# Swapping side chains on a nanobody against a fission yeast protein

Our target was the mitochondrial NADH-ubiquinone oxidoreductase 24 kDa subunit homolog C11E3.12 from Schizosaccharomyces pombe.

Its sequence: MKPIRFFKPENLQLAKAILARYPLRFQSAALVPLLDLAQRQHGTWIPPTAMYEIASLAGVSIDYVHSLILAYPNDFFWRPKKPRVRICNSWMCQQAAEEQGNSNWDSQCRSVATKYGFDVENTGCLGNCFQGPAMWINDKIYGVNTKEKLVDIMEALTQKKN

The starting nanobody, numbered sequentially along the chain: EVQLVESGGGLVQPGGSLRLSCAASGFTFSNHAMGWFRQAPGQEREFVAIITWSGGSYEYEDSAKGRFTISRDNAKNTVYLQMNSLKPEDTGVYFCAASFGIWFDSRGYIYWGQGTQVTVSS

The predicted pose of the binder on its target:
């Protein structure tokens, strides 16, 4: 059976260095830093291929690795984190949108963001409403005043994932 | 084709010494931990020793500690087991094995040699 390969070569070297810090009979102690490394390589979550390789490297069962991920639900994620947009609907952002002729701006932003696979929420003031209309996209604040600009941002964010 | 070829076995008196060698080919030797296992007639393969990818760490089963020394030469793609103070209970077929990770039982090893016989008797 061929070994499962998730880690890039440089990260495999780091993983082996992490394992070397622990007694050979207690390699399970290395699982938390290995899971952290795997999540950082993959982006925001730990795929099954990473779980299998970690289990293989550390000499533990896949079930043990999975149970450890579940034990740290605020730190480790075993499913893709769906990207999201939080659209500011404060009075300042609404006025900015109306001044630009976009009285249904919230609806337009929701339509575009949903089309690109983002979860969409409304939110109160984000602290930048005078640069409005403001929104959070993946926890970064943007001042977005046209549909075209929003589309450009969404394409850039989704193409970088490709 | 992956190959692990053991050599150096034989018949030896109690208290004697043997040096086993295992020549590896067909895979990236330096990326694998190497282990030695022993199998007596009618028994399962038992862990004897492991050495990590670089040779920087190693571990033994309890009865081998102080008597056996595992080592590796990554330039020659070879792992060794120096066996001193041999006892009749050390008798068996010794297998060289390769693992992607750190395993103390046969389940974690993906490549296996055919084995070399070690017999310790008076």

Computation, rather than measurement, supplied every structure and decided whether a swap strengthened, weakened or maintained binding.

## Step 1: G to F at position 101

With G to F at position 101, predicted binding fell far behind that of the reference, our best design so far, which here was the starting nanobody. This CDR3 glycine had only grazed the target's S56 and L57, and the variant could not be placed reliably. Perhaps the loop had no room for a side chain, or needed a backbone shape that glycine adopts easily. Glycine stayed.

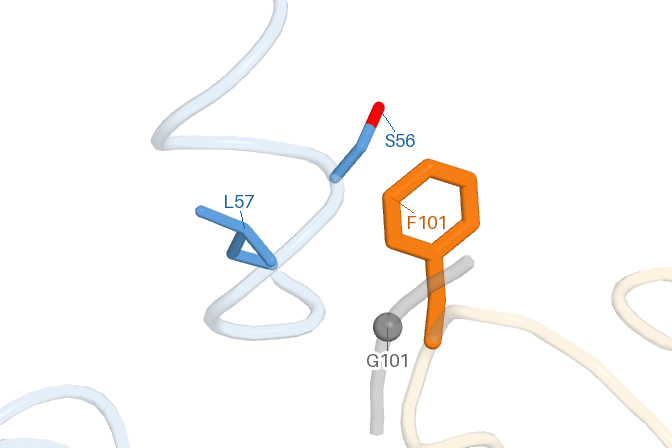
G to F at position 101 near target S56 and L57, with the old side chain gray, the new one orange and target residues blue. Each close-up shows one of several predicted models, with close polar atoms joined by dashes; the text counts only contacts that most of the models share.

## Step 2: F to I at position 104

Incorporating F to I at position 104 was predicted to reduce affinity sharply. The CDR3 phenylalanine had rested against the target's L24 and R25, whereas isoleucine gave no trustworthy arrangement of the complex. Both are hydrophobic, so the ring's flat shape and reach probably mattered. We kept phenylalanine.

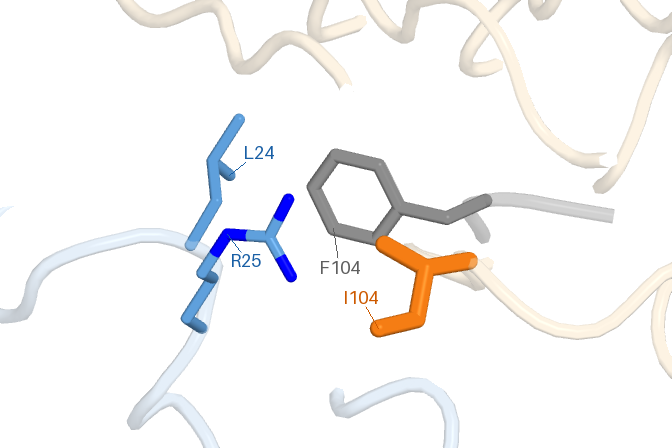
F to I at position 104, with target L24 and R25.

## Step 3: H to Y at position 32

Following H to Y at position 32, the modelled complex was far more stable. Histidine, in CDR1, had made no consistent contact, and tyrosine only brushed the target's R5. Meanwhile, the binder's F100 traded target P3 for R5. Tyrosine may have helped settle CDR3, although such modest contacts hardly explained so large a gain. This variant became the reference.

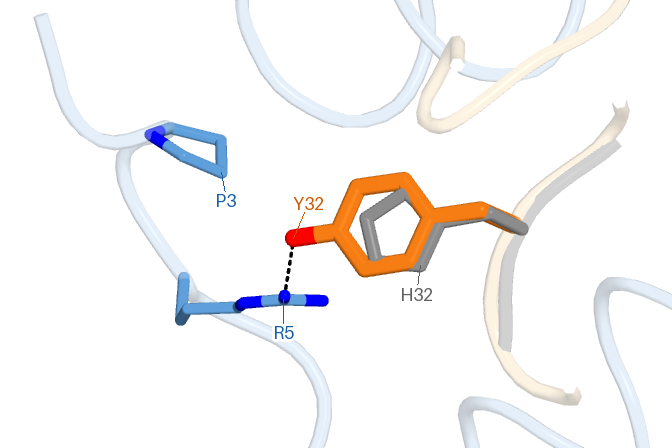
H to Y at position 32, with target P3 and R5.

## Step 4: S to F at position 57

Under S to F at position 57, computed binding was much worse. The small CDR2 serine had sat against the target's L24, and with phenylalanine the nanobody's placement became uncertain. A bulky ring may have crowded a leucine already surrounded by binder residues. Serine remained.

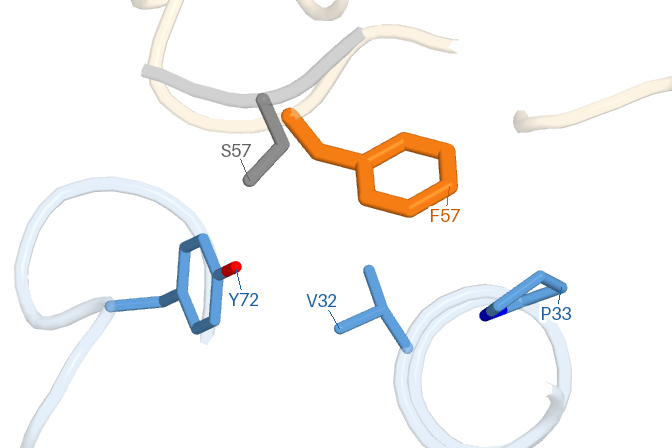
S to F at position 57, with the old binder laid onto the new pose beside target V32, P33 and Y72.

## Step 5: Y to Q at position 58

Predicted binding by the variant with Y to Q at position 58 probably trailed that of the reference. Either CDR2 residue merely skimmed the target's L24. Elsewhere, the binder's F100 returned from target R5 to P3, and the binder's I110 met target M1. These shifts offered no clear explanation, and we retained tyrosine.

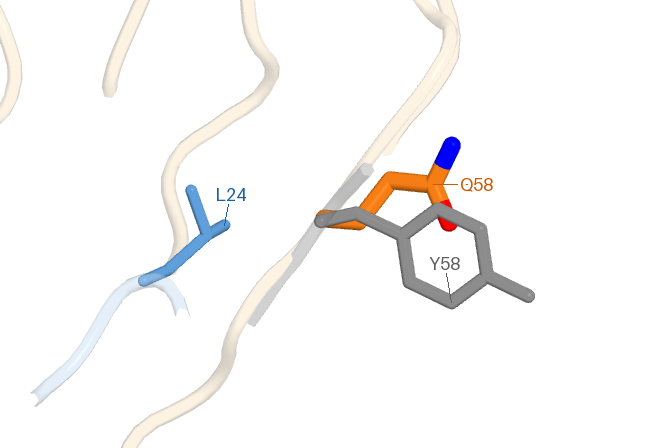
Y to Q at position 58, with target L24.

## Step 6: F to W at position 100

Incorporating F to W at position 100 was predicted to boost affinity greatly. In CDR3, phenylalanine had lain against the target's R5, L12, E53 and L57. Tryptophan held on to R5, L12 and L57, reached P3 as well, and formed a hydrogen bond with E53. Its larger ring carries an NH donor that phenylalanine lacks, which likely suited this greasy patch bordered by an acid. We carried it forward alongside Y32.

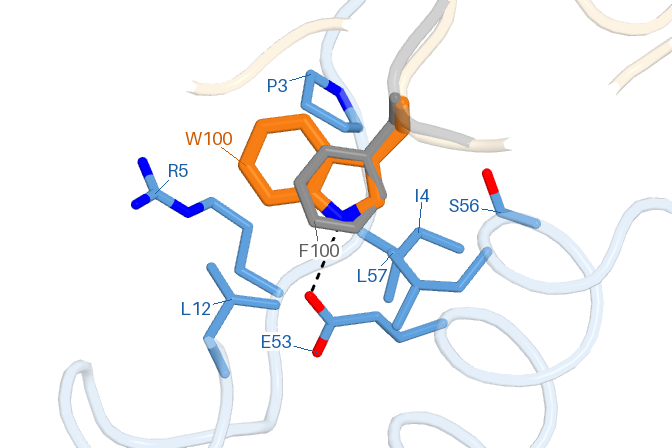
F to W at position 100 among target P3, R5, L12, E53 and L57.

## Step 7: S to N at position 57

Following S to N at position 57, the predicted complex was about equally stable. Asparagine leaned on the target's L24 just as serine had. The binder's I102 gained a hydrogen bond between its backbone and that of target G59, while the binder's I110 lost touch with target P3. A modest polar residue seemed acceptable here, but the reference kept serine.

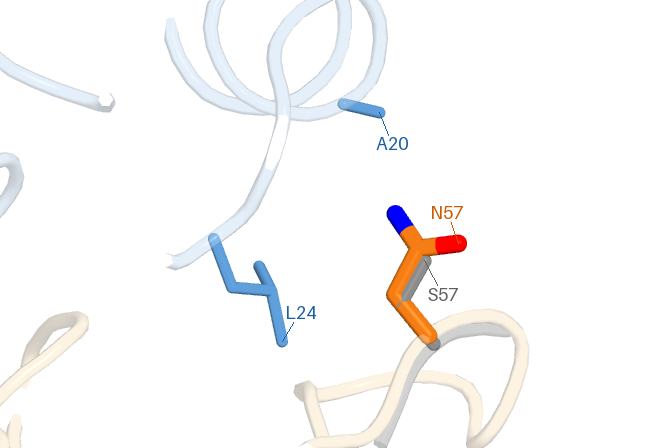
S to N at position 57, with target A20 and L24.

## Step 8: W to Q at position 100 and G to Y at position 101

Under W to Q at position 100 and G to Y at position 101, modelled binding was far worse. No dependable pose emerged. One swap removed the ring covering the target's P3, R5, L12 and L57, and the other added bulk where glycine had approached target S56 and L57. Either could have been responsible, and neither was kept.

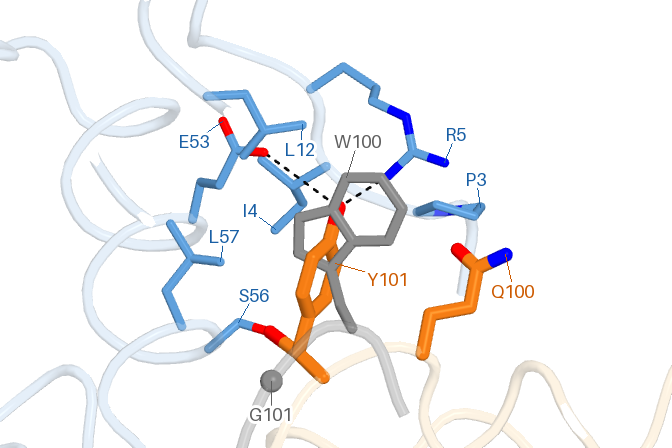
W to Q at position 100 and G to Y at position 101, with target P3, R5, L12, E53, S56 and L57.

## Step 9: N to Y at position 31 and E to V at position 59

With N to Y at position 31 and E to V at position 59, predicted binding lagged far behind that of the reference. N31, in CDR1, had made a backbone hydrogen bond to the target's K16. E59, in CDR2, had touched target L24 and R25 and formed a salt bridge with the arginine. The variant had no convincing placement. Valine cannot pair with a charge, a plausible cost, but we could not separate the swaps. Both were dropped.

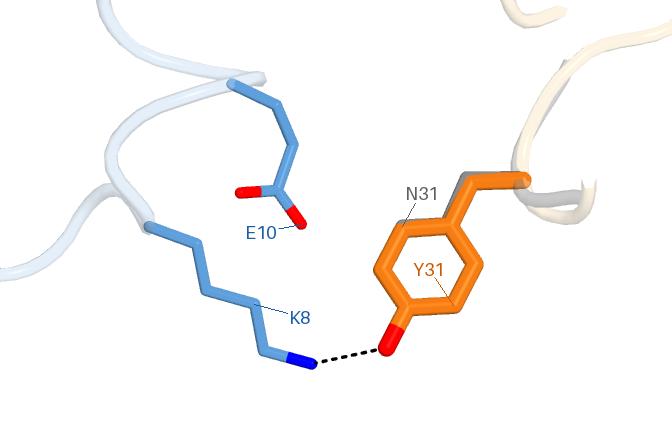
N to Y at position 31, with the old binder laid onto the new pose near target K8 and E10.

## Step 10: G to S at position 101

Introducing G to S at position 101 was expected to cut affinity severely. Glycine's light contact with the target's S56 and L57 gave way to an uncertain pose. Even a small side chain appeared to disturb this part of CDR3, so the reference stood.

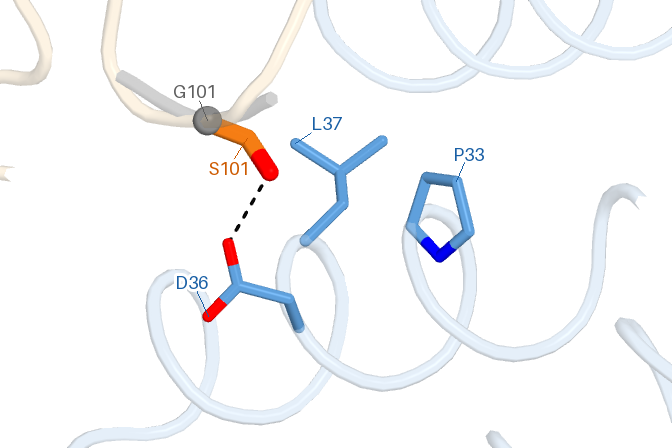
G to S at position 101, with the old binder laid onto the new pose beside target P33, D36 and L37.

## Step 11: N to D at position 31 and E to D at position 59

Following N to D at position 31 and E to D at position 59, the computed complex was more stable. D31 preserved the backbone hydrogen bond to the target's K16. The shorter D59 kept the salt bridge to target R25 but gave up packing against L24 and R25. Negative charge near the lysine may have helped, as might a less flexible partner for the arginine, but neither swap was tested alone. Both entered the reference.

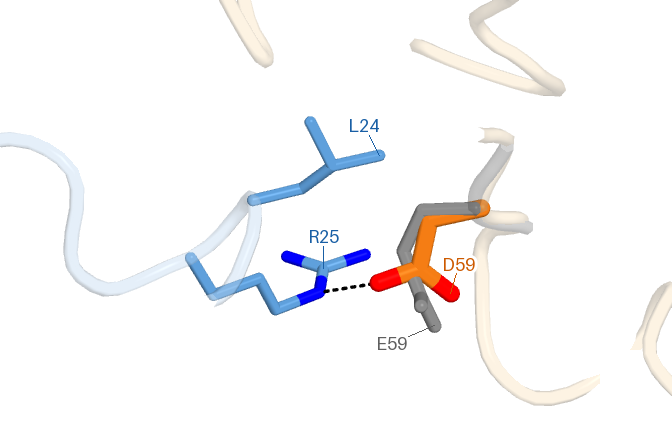
E to D at position 59, with target L24 and R25.

## Step 12: G to T at position 101

Under G to T at position 101, predicted binding was much poorer. Glycine had fitted beside the target's S56 and L57, while the threonine variant could not be positioned with confidence. Threonine branches close to the backbone, so crowding or loop strain again seemed likely. We kept glycine.

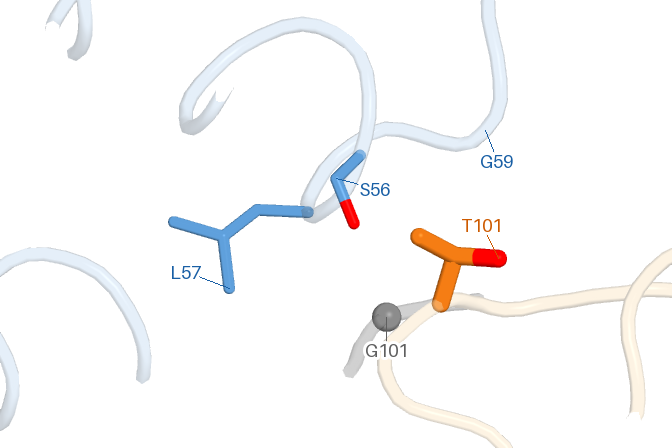
G to T at position 101, with target S56, L57 and G59.

## Step 13: W to L at position 103

Modelled binding by the variant with W to L at position 103 fell far short of the reference. This CDR3 tryptophan had covered the target's S56, G59 and V60 and hydrogen-bonded to the S56 backbone. Leucine, smaller and without a side-chain donor, reached only G59. The binder's Y32 also lost target P3, and its T52 lost target L24, suggesting a wider loosening. Tryptophan stayed.

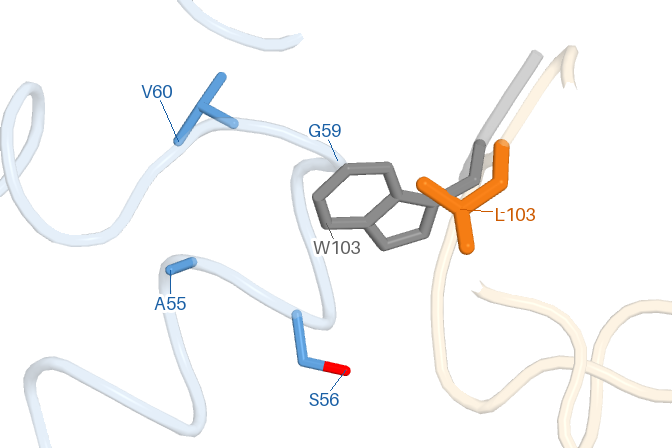
W to L at position 103, with target A55, S56, G59 and V60.

## Step 14: F to Q at position 104

Incorporating F to Q at position 104 was predicted to lower affinity. Glutamine replaced the ring's packing against target L24 and R25 with a hydrogen bond to the L24 backbone. The binder's W53 picked up target L19, and its D59 settled against target L24 and R25, but these gains apparently did not repay the lost ring. Phenylalanine remained.

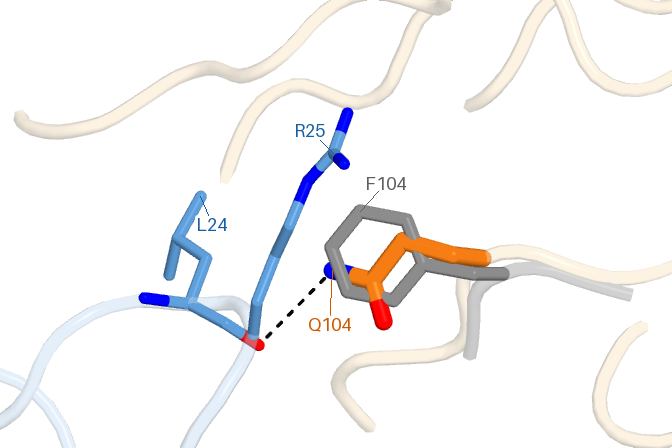
F to Q at position 104, with target L24 and R25.

## The swaps carried forward

The best design combined N to D at position 31, H to Y at position 32, E to D at position 59 and F to W at position 100. Its predicted binding far surpassed that of the start, and its interface was modelled with confidence.

Its sequence: EVQLVESGGGLVQPGGSLRLSCAASGFTFSDYAMGWFRQAPGQEREFVAIITWSGGSYDYEDSAKGRFTISRDNAKNTVYLQMNSLKPEDTGVYFCAASWGIWFDSRGYIYWGQGTQVTVSS

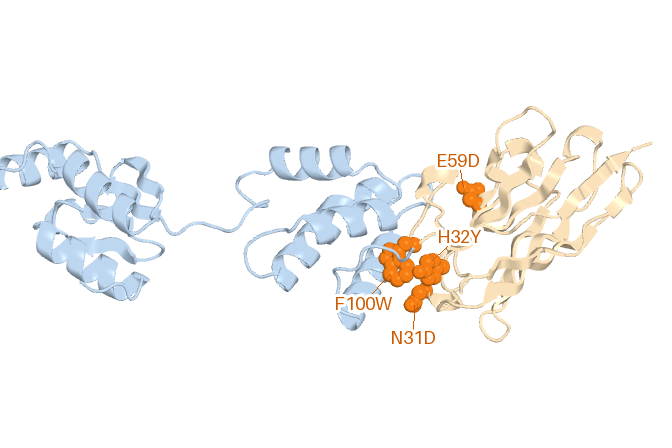
The whole final complex, with the target pale blue, the binder pale orange and side chains that differ from the start as orange spheres.

So what did this target want from a binder? The predictions favored aromatic residues in CDR3: W100 across the target's P3, R5, L12 and L57 with a hydrogen bond to E53, W103 over target S56, G59 and V60, and F104 against target L24 and R25. Among these, the binder's I102, never varied, paired its backbone with that of target L57. In the other loops, the predictions favored tyrosine at 32, a small polar residue at 57, probably tyrosine at 58, and aspartates, tested together, at 31 and 59 facing the target's K16 and R25.

They argued against giving up the CDR3 rings, putting bulk at binder position 57 and, less certainly, removing the acid at 59. And they favored leaving G101 alone: it scarcely met the target, yet every replacement tried came with a large predicted loss.